# Shaping a minibinder against methylmalonyl-CoA epimerase

The target is a bacterial methylmalonyl-CoA epimerase, an enzyme that interconverts the two epimers of methylmalonyl-CoA.

Target sequence: MADRPRIAHVGIAVPDIDAALAFYRDVLGLSPGPPEQADGAIIVSLPFGDSEVELLAPLAPDGPIARFLERRGPGIHHLCYRVPDLDAALATCRAAGYRLVDEVPRAGAGGRRIAFIHPKATAGILLELTE

The site includes a target helix bearing P64, R67, F68, R71 and R72. Nearby lie target F116 on a strand, P119 and K120 in another helical segment, and the loop residues D39, R99, V101, H118, G124 and L126.

The binder has 75 residues and meets this site mainly through helices 2 and 3.

Starting sequence: QPPKTIEEILEDFGEEVGMPEEFREEVAADILRDFREENPDPSDPEAFEEFMEENRDDYELAYEAMESGYEAENQ

Here is the predicted structure of the unmutated complex.
Amino acid sequence: MADRPRIAHVGIAVPDIDAALAFYRDVLGLSPGPPEQADGAIIVSLPFGDSEVELLAPLAPDGPIARFLERRGPGIHHLCYRVPDLDAALATCRAAGYRLVDEVPRAGAGGRRIAFIHPKATAGILLELTE
Amino acid sequence: QPPKTIEEILEDFGEEVGMPEEFREEVAADILRDFREENPDPSDPEAFEEFMEENRDDYELAYEAMESGYEAENQ
């Protein structure tokens, strides 16, 4: 198979993970992974084909997920796309004028190279690119 | 009560987000650059307050991305 861009995961902010899990478990038949804590969130991952859904709940009442929920309500917090060549994708972003949070790749989860695109460039959606 | 200055509005934003000092200057510069591009007369605090009301969530998400950590234990 040739390398192609794909969705690596979708992060969804929710007020209560147990309540949110019911649909994914009971209607979609997905099996949740164990809860984890990172970046101010309680995270439960659900394998979803070649991708994942990440449910994100507040770890603290004044943390980033709690603030997101207060300002925007529950919903998609971020998207992560896997691309074949992160350096090439970032060079294309710079040439086309897409505003970046990370001008160069940095280390992300699992030692993967990542870079964030600024939400001002993508209609208020936080986009992560990985390789 | 006198209206807030642009500096006071930025300081309030940083405090509301809980932003550490090392990120505040970079994020404020980012915000001001965009405000100045959209507002050729960038001295008006009421215009800036409106700009922040429409746009602050994007800058908060951008800050969270800047601070997001690598956690090997989660892999």

All structures and changes in binding described here come from computation, not experiment. Each design is made from the running best, initially the starting sequence, and compared with it. Mutations are always in the binder, and target residues are identified as such.

## Helix 3 and the center of the site

The first design combines L61A and S68I in helix 3 and is predicted to bind worse. L61 rests against target F68 and H77, whereas the small alanine touches target P119. Isoleucine at 68 trades hydrogen bonding to target R106 for packing against target F116. Binder D57 and E64 lose salt bridges to target R71 and R67, respectively, although E16 gains one to target R71. Lost leucine packing may contribute, but the mutations cannot be judged separately.

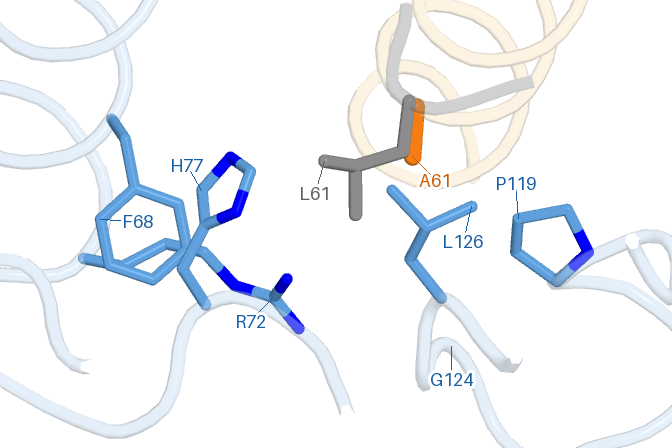
L61A near target F68, H77 and P119, with the old side chain gray, the new one orange and target residues blue. The close-ups each come from a single predicted structure, whose polar contacts are dashed; some don't hold up in repeat predictions, and the text doesn't count them.

Together, D57N and D58V in helix 3 are predicted to be neutral. Removing these acids removes their salt bridges with target R71 and R72, while V58 still lies against target P119 and K120. The binder shifts and its E60 pairs with those arginines instead of target R67, which may compensate. Neither mutation is kept.

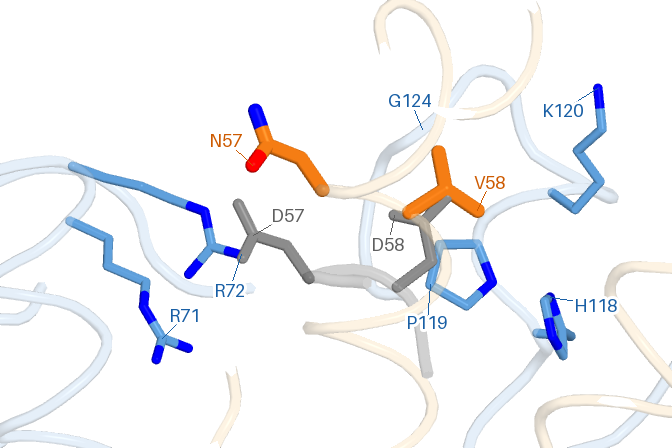
D57N and D58V beside target R71, R72, P119 and K120.

E64F, also in helix 3, leaves predicted binding about the same. The glutamate touches target P64 and pairs with target R67; in a shifted pose, the aromatic ring lies against target R67, F68 and R72. New packing seems to offset the lost charge pair, and the start remains the running best.

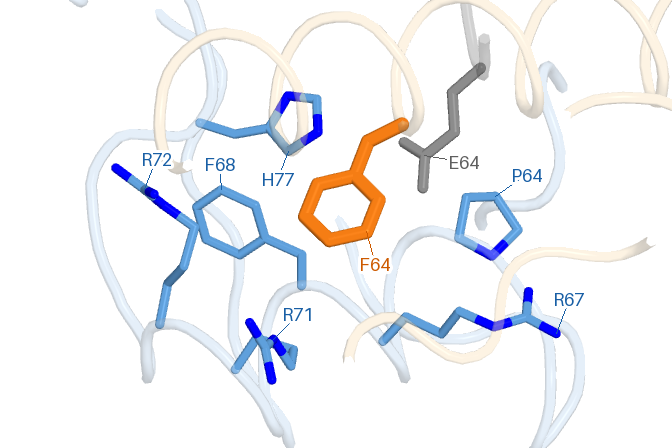
E64F among target P64, R67, F68 and R72.

The helix 3 combination D58V, A62Y, E64I and S68I is favored by the calculation. Where A62 touches only target H118, the larger tyrosine spans target V101, H118 and P119. V58 gives up a salt bridge to target R72 but stays against target P119 and K120. I64 leaves target P64 and R67 for target F68, and I68 replaces hydrogen bonding to target R106 with packing against target D39 and F116. The pose shifts, pairing E60 with target R71 and R72.

Better coverage of nonpolar surface plausibly explains the gain, though no single mutation can take the credit. This design becomes the running best.

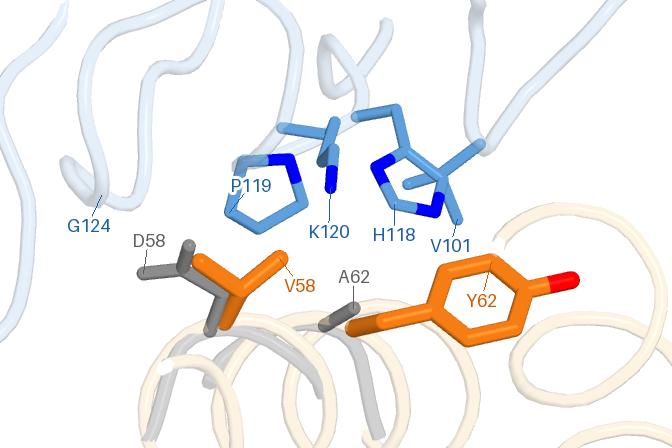
D58V and A62Y near target V101, H118, P119 and K120, with the old binder superposed on the new pose.

## The charged residues and their neighbors

E38Q in helix 2 makes little difference to predicted binding and is set aside. The acid forms a salt bridge with target K120, while the amide finds no lasting partner. Such a bridge may be worth little when water competes for the charges.

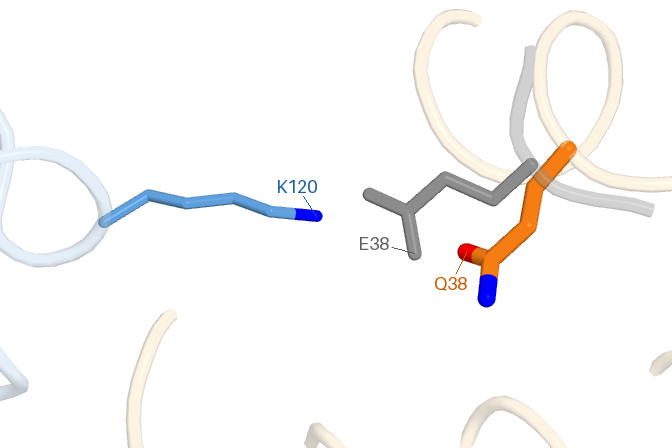
E38Q and target K120.

With D30I in helix 2 and E60K in helix 3, the design is predicted to bind far worse. It cannot be placed reliably on the target, so its contacts are unknown. In the running best, D30 pairs with target R99 and hydrogen-bonds to target H118, and E60 pairs with target R71 and R72. An isoleucine side chain cannot make those polar bonds, and lysine would face like charges, so either could be responsible.

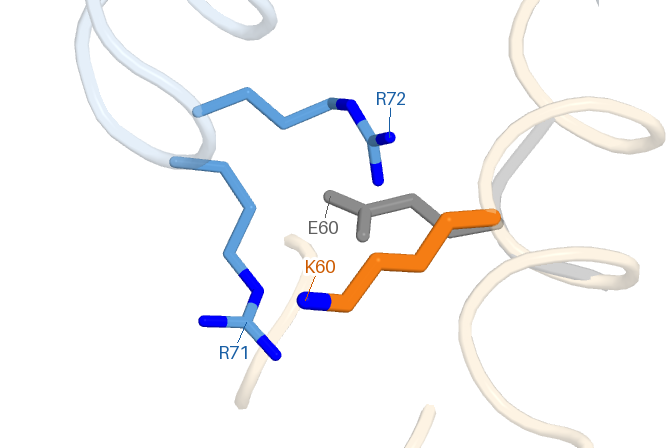
E60K beside target R71 and R72, with the variant superposed on the earlier pose.

The calculation disfavors E38Q combined with the helix 3 mutations E60S, E67D and E71D. Q38 loses the salt bridge to target K120, and S60 only grazes target R72, ending the pairing with target R71 and R72. D67 preserves the contacts with target P64 and R67, while D71 keeps target P64 but loses target D39. Since E38Q alone is neutral, the cost probably arises in helix 3.

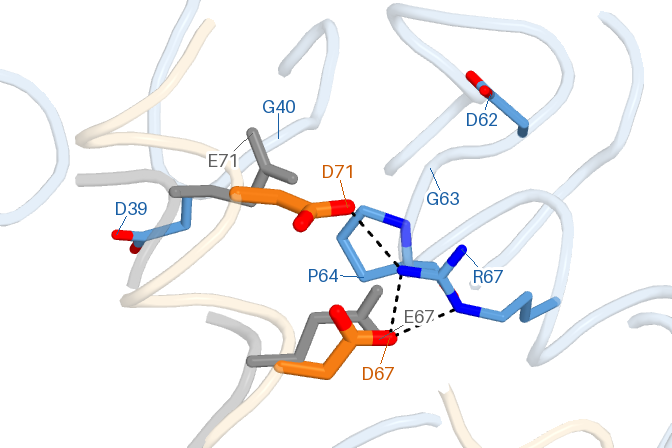
E67D and E71D near target D39, P64 and R67.

P3M in a loop and Y63F in helix 3 are jointly predicted to be neutral and are not retained. Position 3 has no persistent target contact in either form. Without its hydroxyl, residue 63 packs against target R67 instead of hydrogen-bonding to it, apparently an even exchange.

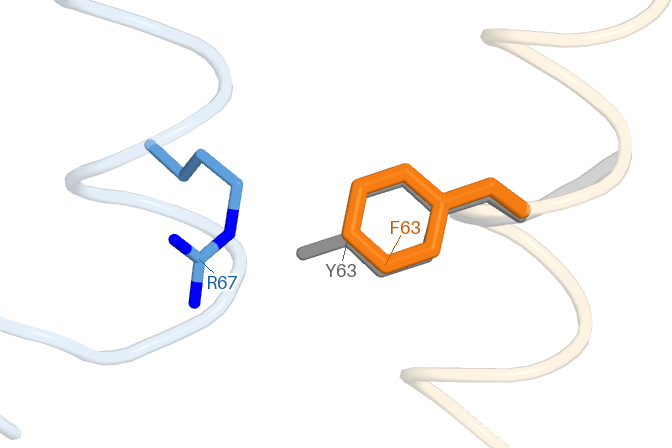
Y63F and target R67.

Pairing E60L with L61F is predicted to be deleterious. L60 touches target R71 but cannot form the glutamate's salt bridges. Residue 61 stays against target R72 and P119, exchanging target G124 and I125 for target F68 and L126. The lost charge is a plausible cause, although the bulkier ring may also matter.

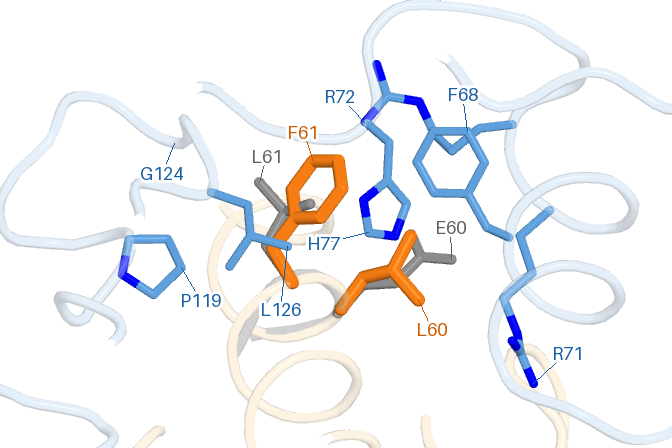
E60L and L61F among target F68, R71, R72, P119 and L126.

A design carrying D34Y in helix 2 with Y59W, Y62P and I68K in helix 3 is strongly disfavored by the calculation, and no dependable bound arrangement emerges. Beforehand, D34 pairs with target R99, Y59 only brushes target H118 and K120, and Y62 and I68 cover the surface around target V101 and F116. Proline could distort the helix, and lysine brings charge to a packing position, but the individual effects are unresolved.

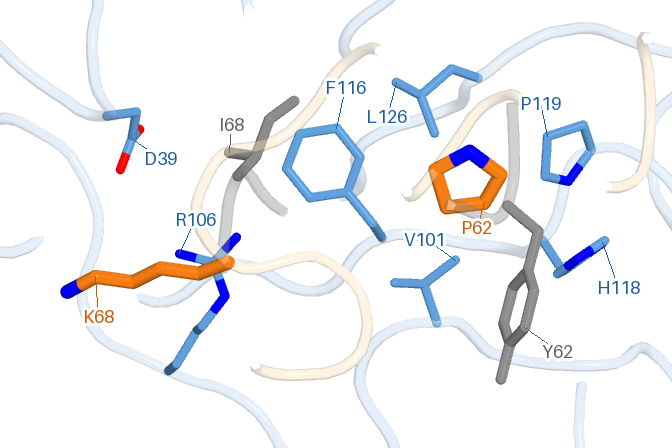
Y62P and I68K with target D39, V101, F116 and H118.

E60K, L61I and E71I, together with Q75K in the terminal loop, are predicted to weaken binding greatly. The new contacts are too uncertain to describe. The mutations alter L61 near target P119, E71 against target D39 and P64, and Q75, which scarcely reaches the target. Charge reversal opposite target R71 and R72 is again a suspect.

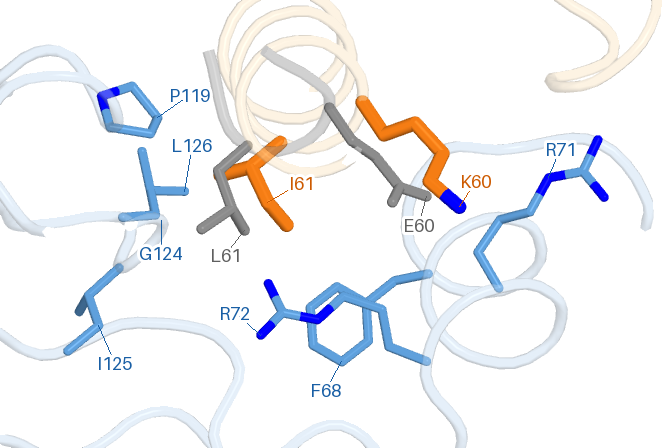
E60K and L61I near target R71, R72, P119 and G124.

## Around target R72 and the G124 loop

R56A with D57N, both in helix 3, is predicted to be beneficial. R56 holds a positive charge close to target R71, whereas alanine makes no lasting contact. N57 replaces a salt bridge to target R72 with a hydrogen bond. Relief of repulsion is a reasonable inference, particularly as D57N appeared earlier in a neutral pair, but R56A is not tested alone. Both enter the running best.

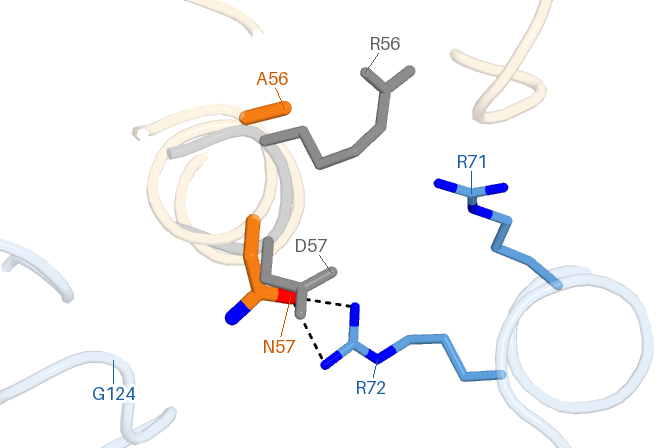
R56A and D57N beside target R71, R72 and G124.

The design with L61V alone is predicted to bind better and becomes the running best. Valine retains the leucine's contacts with target P119 and G124 and adds target L126, while N57 gains a hydrogen bond to the backbone of target G124. The shorter branched side chain may let helix 3 settle more snugly against this loop.

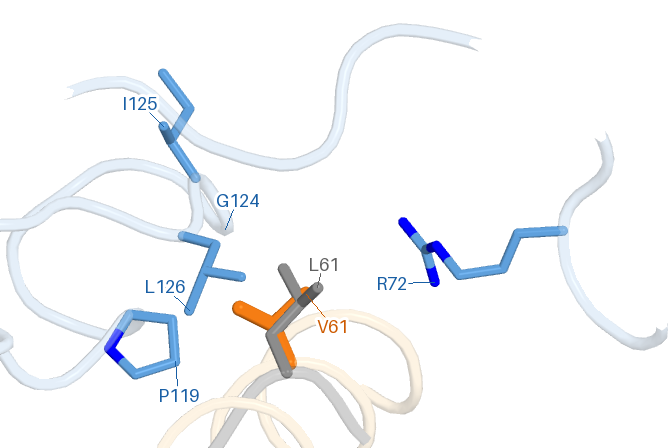
L61V with target P119, G124 and L126.

## The flanks of the interface

R33M in helix 2 produces no clear change in predicted binding and is not carried forward. Methionine packs against target R99, where arginine placed a like charge. The contacts do not explain why this brings no gain.

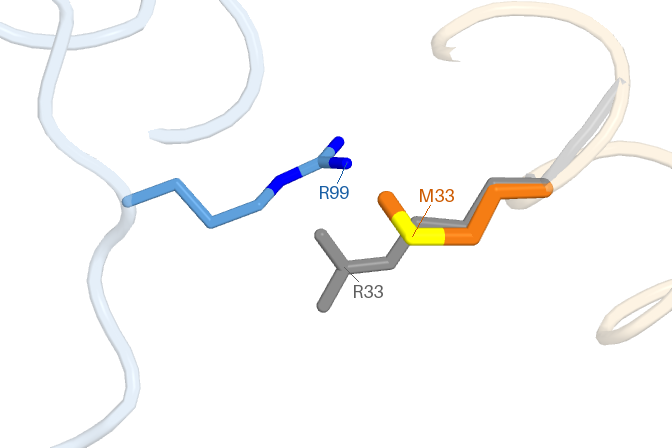
R33M and target R99.

On its own, E71D is disfavored by the calculation. Glutamate rests against target D39 and P64, but aspartate, one methylene shorter, holds no stable contact. N57 also loses its bond to target G124, and I64 its packing against target F68. Because the charge is unchanged, reach seems to matter for seating the helix.

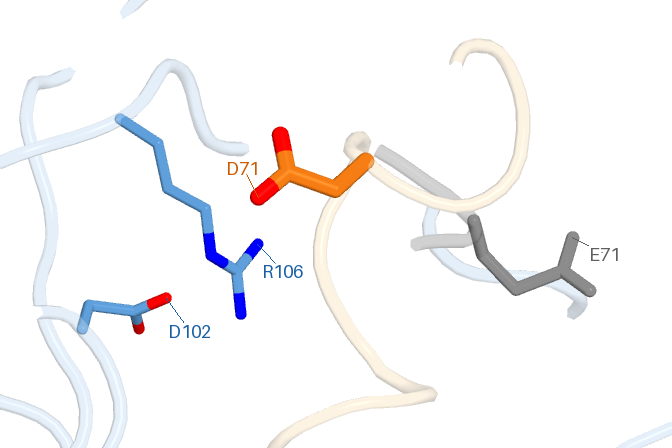
E71D with target D102 and R106, the old binder superposed on the new pose.

Combining E16D in helix 1 with E38K, E60R and Y63F is predicted to be highly deleterious. K38 puts a like charge beside target K120 in place of a salt bridge, and R60 loses the glutamate's hold on target R71 and R72. Residue 16 loses a marginal contact with target R71, while residue 63 moves from grazing target R67 to packing against target R71. The charge reversals are the likeliest cause, though neither is isolated.

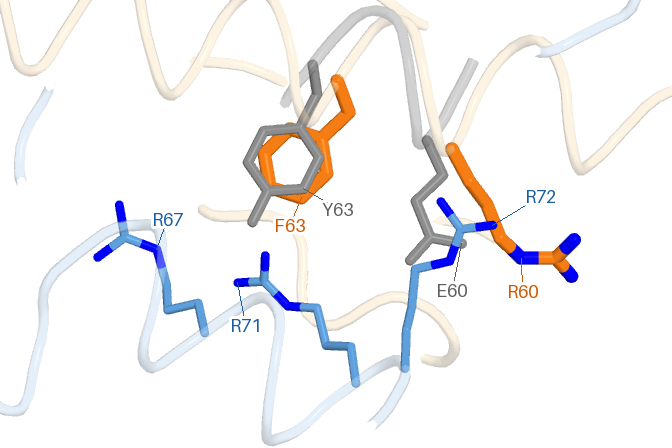
E60R and Y63F near target R67, R71 and R72.

## The whole interface

The best design overall carries R56A, D57N, D58V, L61V, A62Y, E64I and S68I. It is predicted to bind far better than the start, and its interface is modelled with confidence.

Final sequence: QPPKTIEEILEDFGEEVGMPEEFREEVAADILRDFREENPDPSDPEAFEEFMEENANVYEVYYIAMEIGYEAENQ

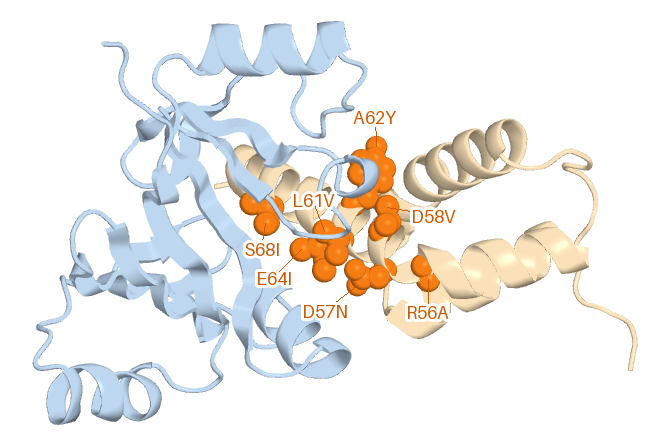
The final complex, with the target pale blue, the binder pale orange and side chains that differ from the start as orange spheres.

The predictions favor a largely nonpolar face on helix 3. V58 lies against target P119 and K120, compact V61 against target G124 and L126, and aromatic Y62 across target V101, H118 and P119. I64 meets target F68, while A65 and I68 cover target F116. Among these, only valine at 61 has its benefit shown by a single mutation.

Around that face, the favored design offers acids to basic residues: D30 and D34 to target R99, E67 to target R67, and E60 to target R71 and R72. Every design replacing E60 is disfavored, although each also carries other mutations. The predictions also favor glutamate over aspartate at 71, and a small neutral residue at 56 together with a hydrogen-bonding amide at 57. They tolerate R33M, E38Q and Y63F. They argue against positive charge at 38 or 60 and proline within helix 3, with the caution that this evidence comes from combined mutations.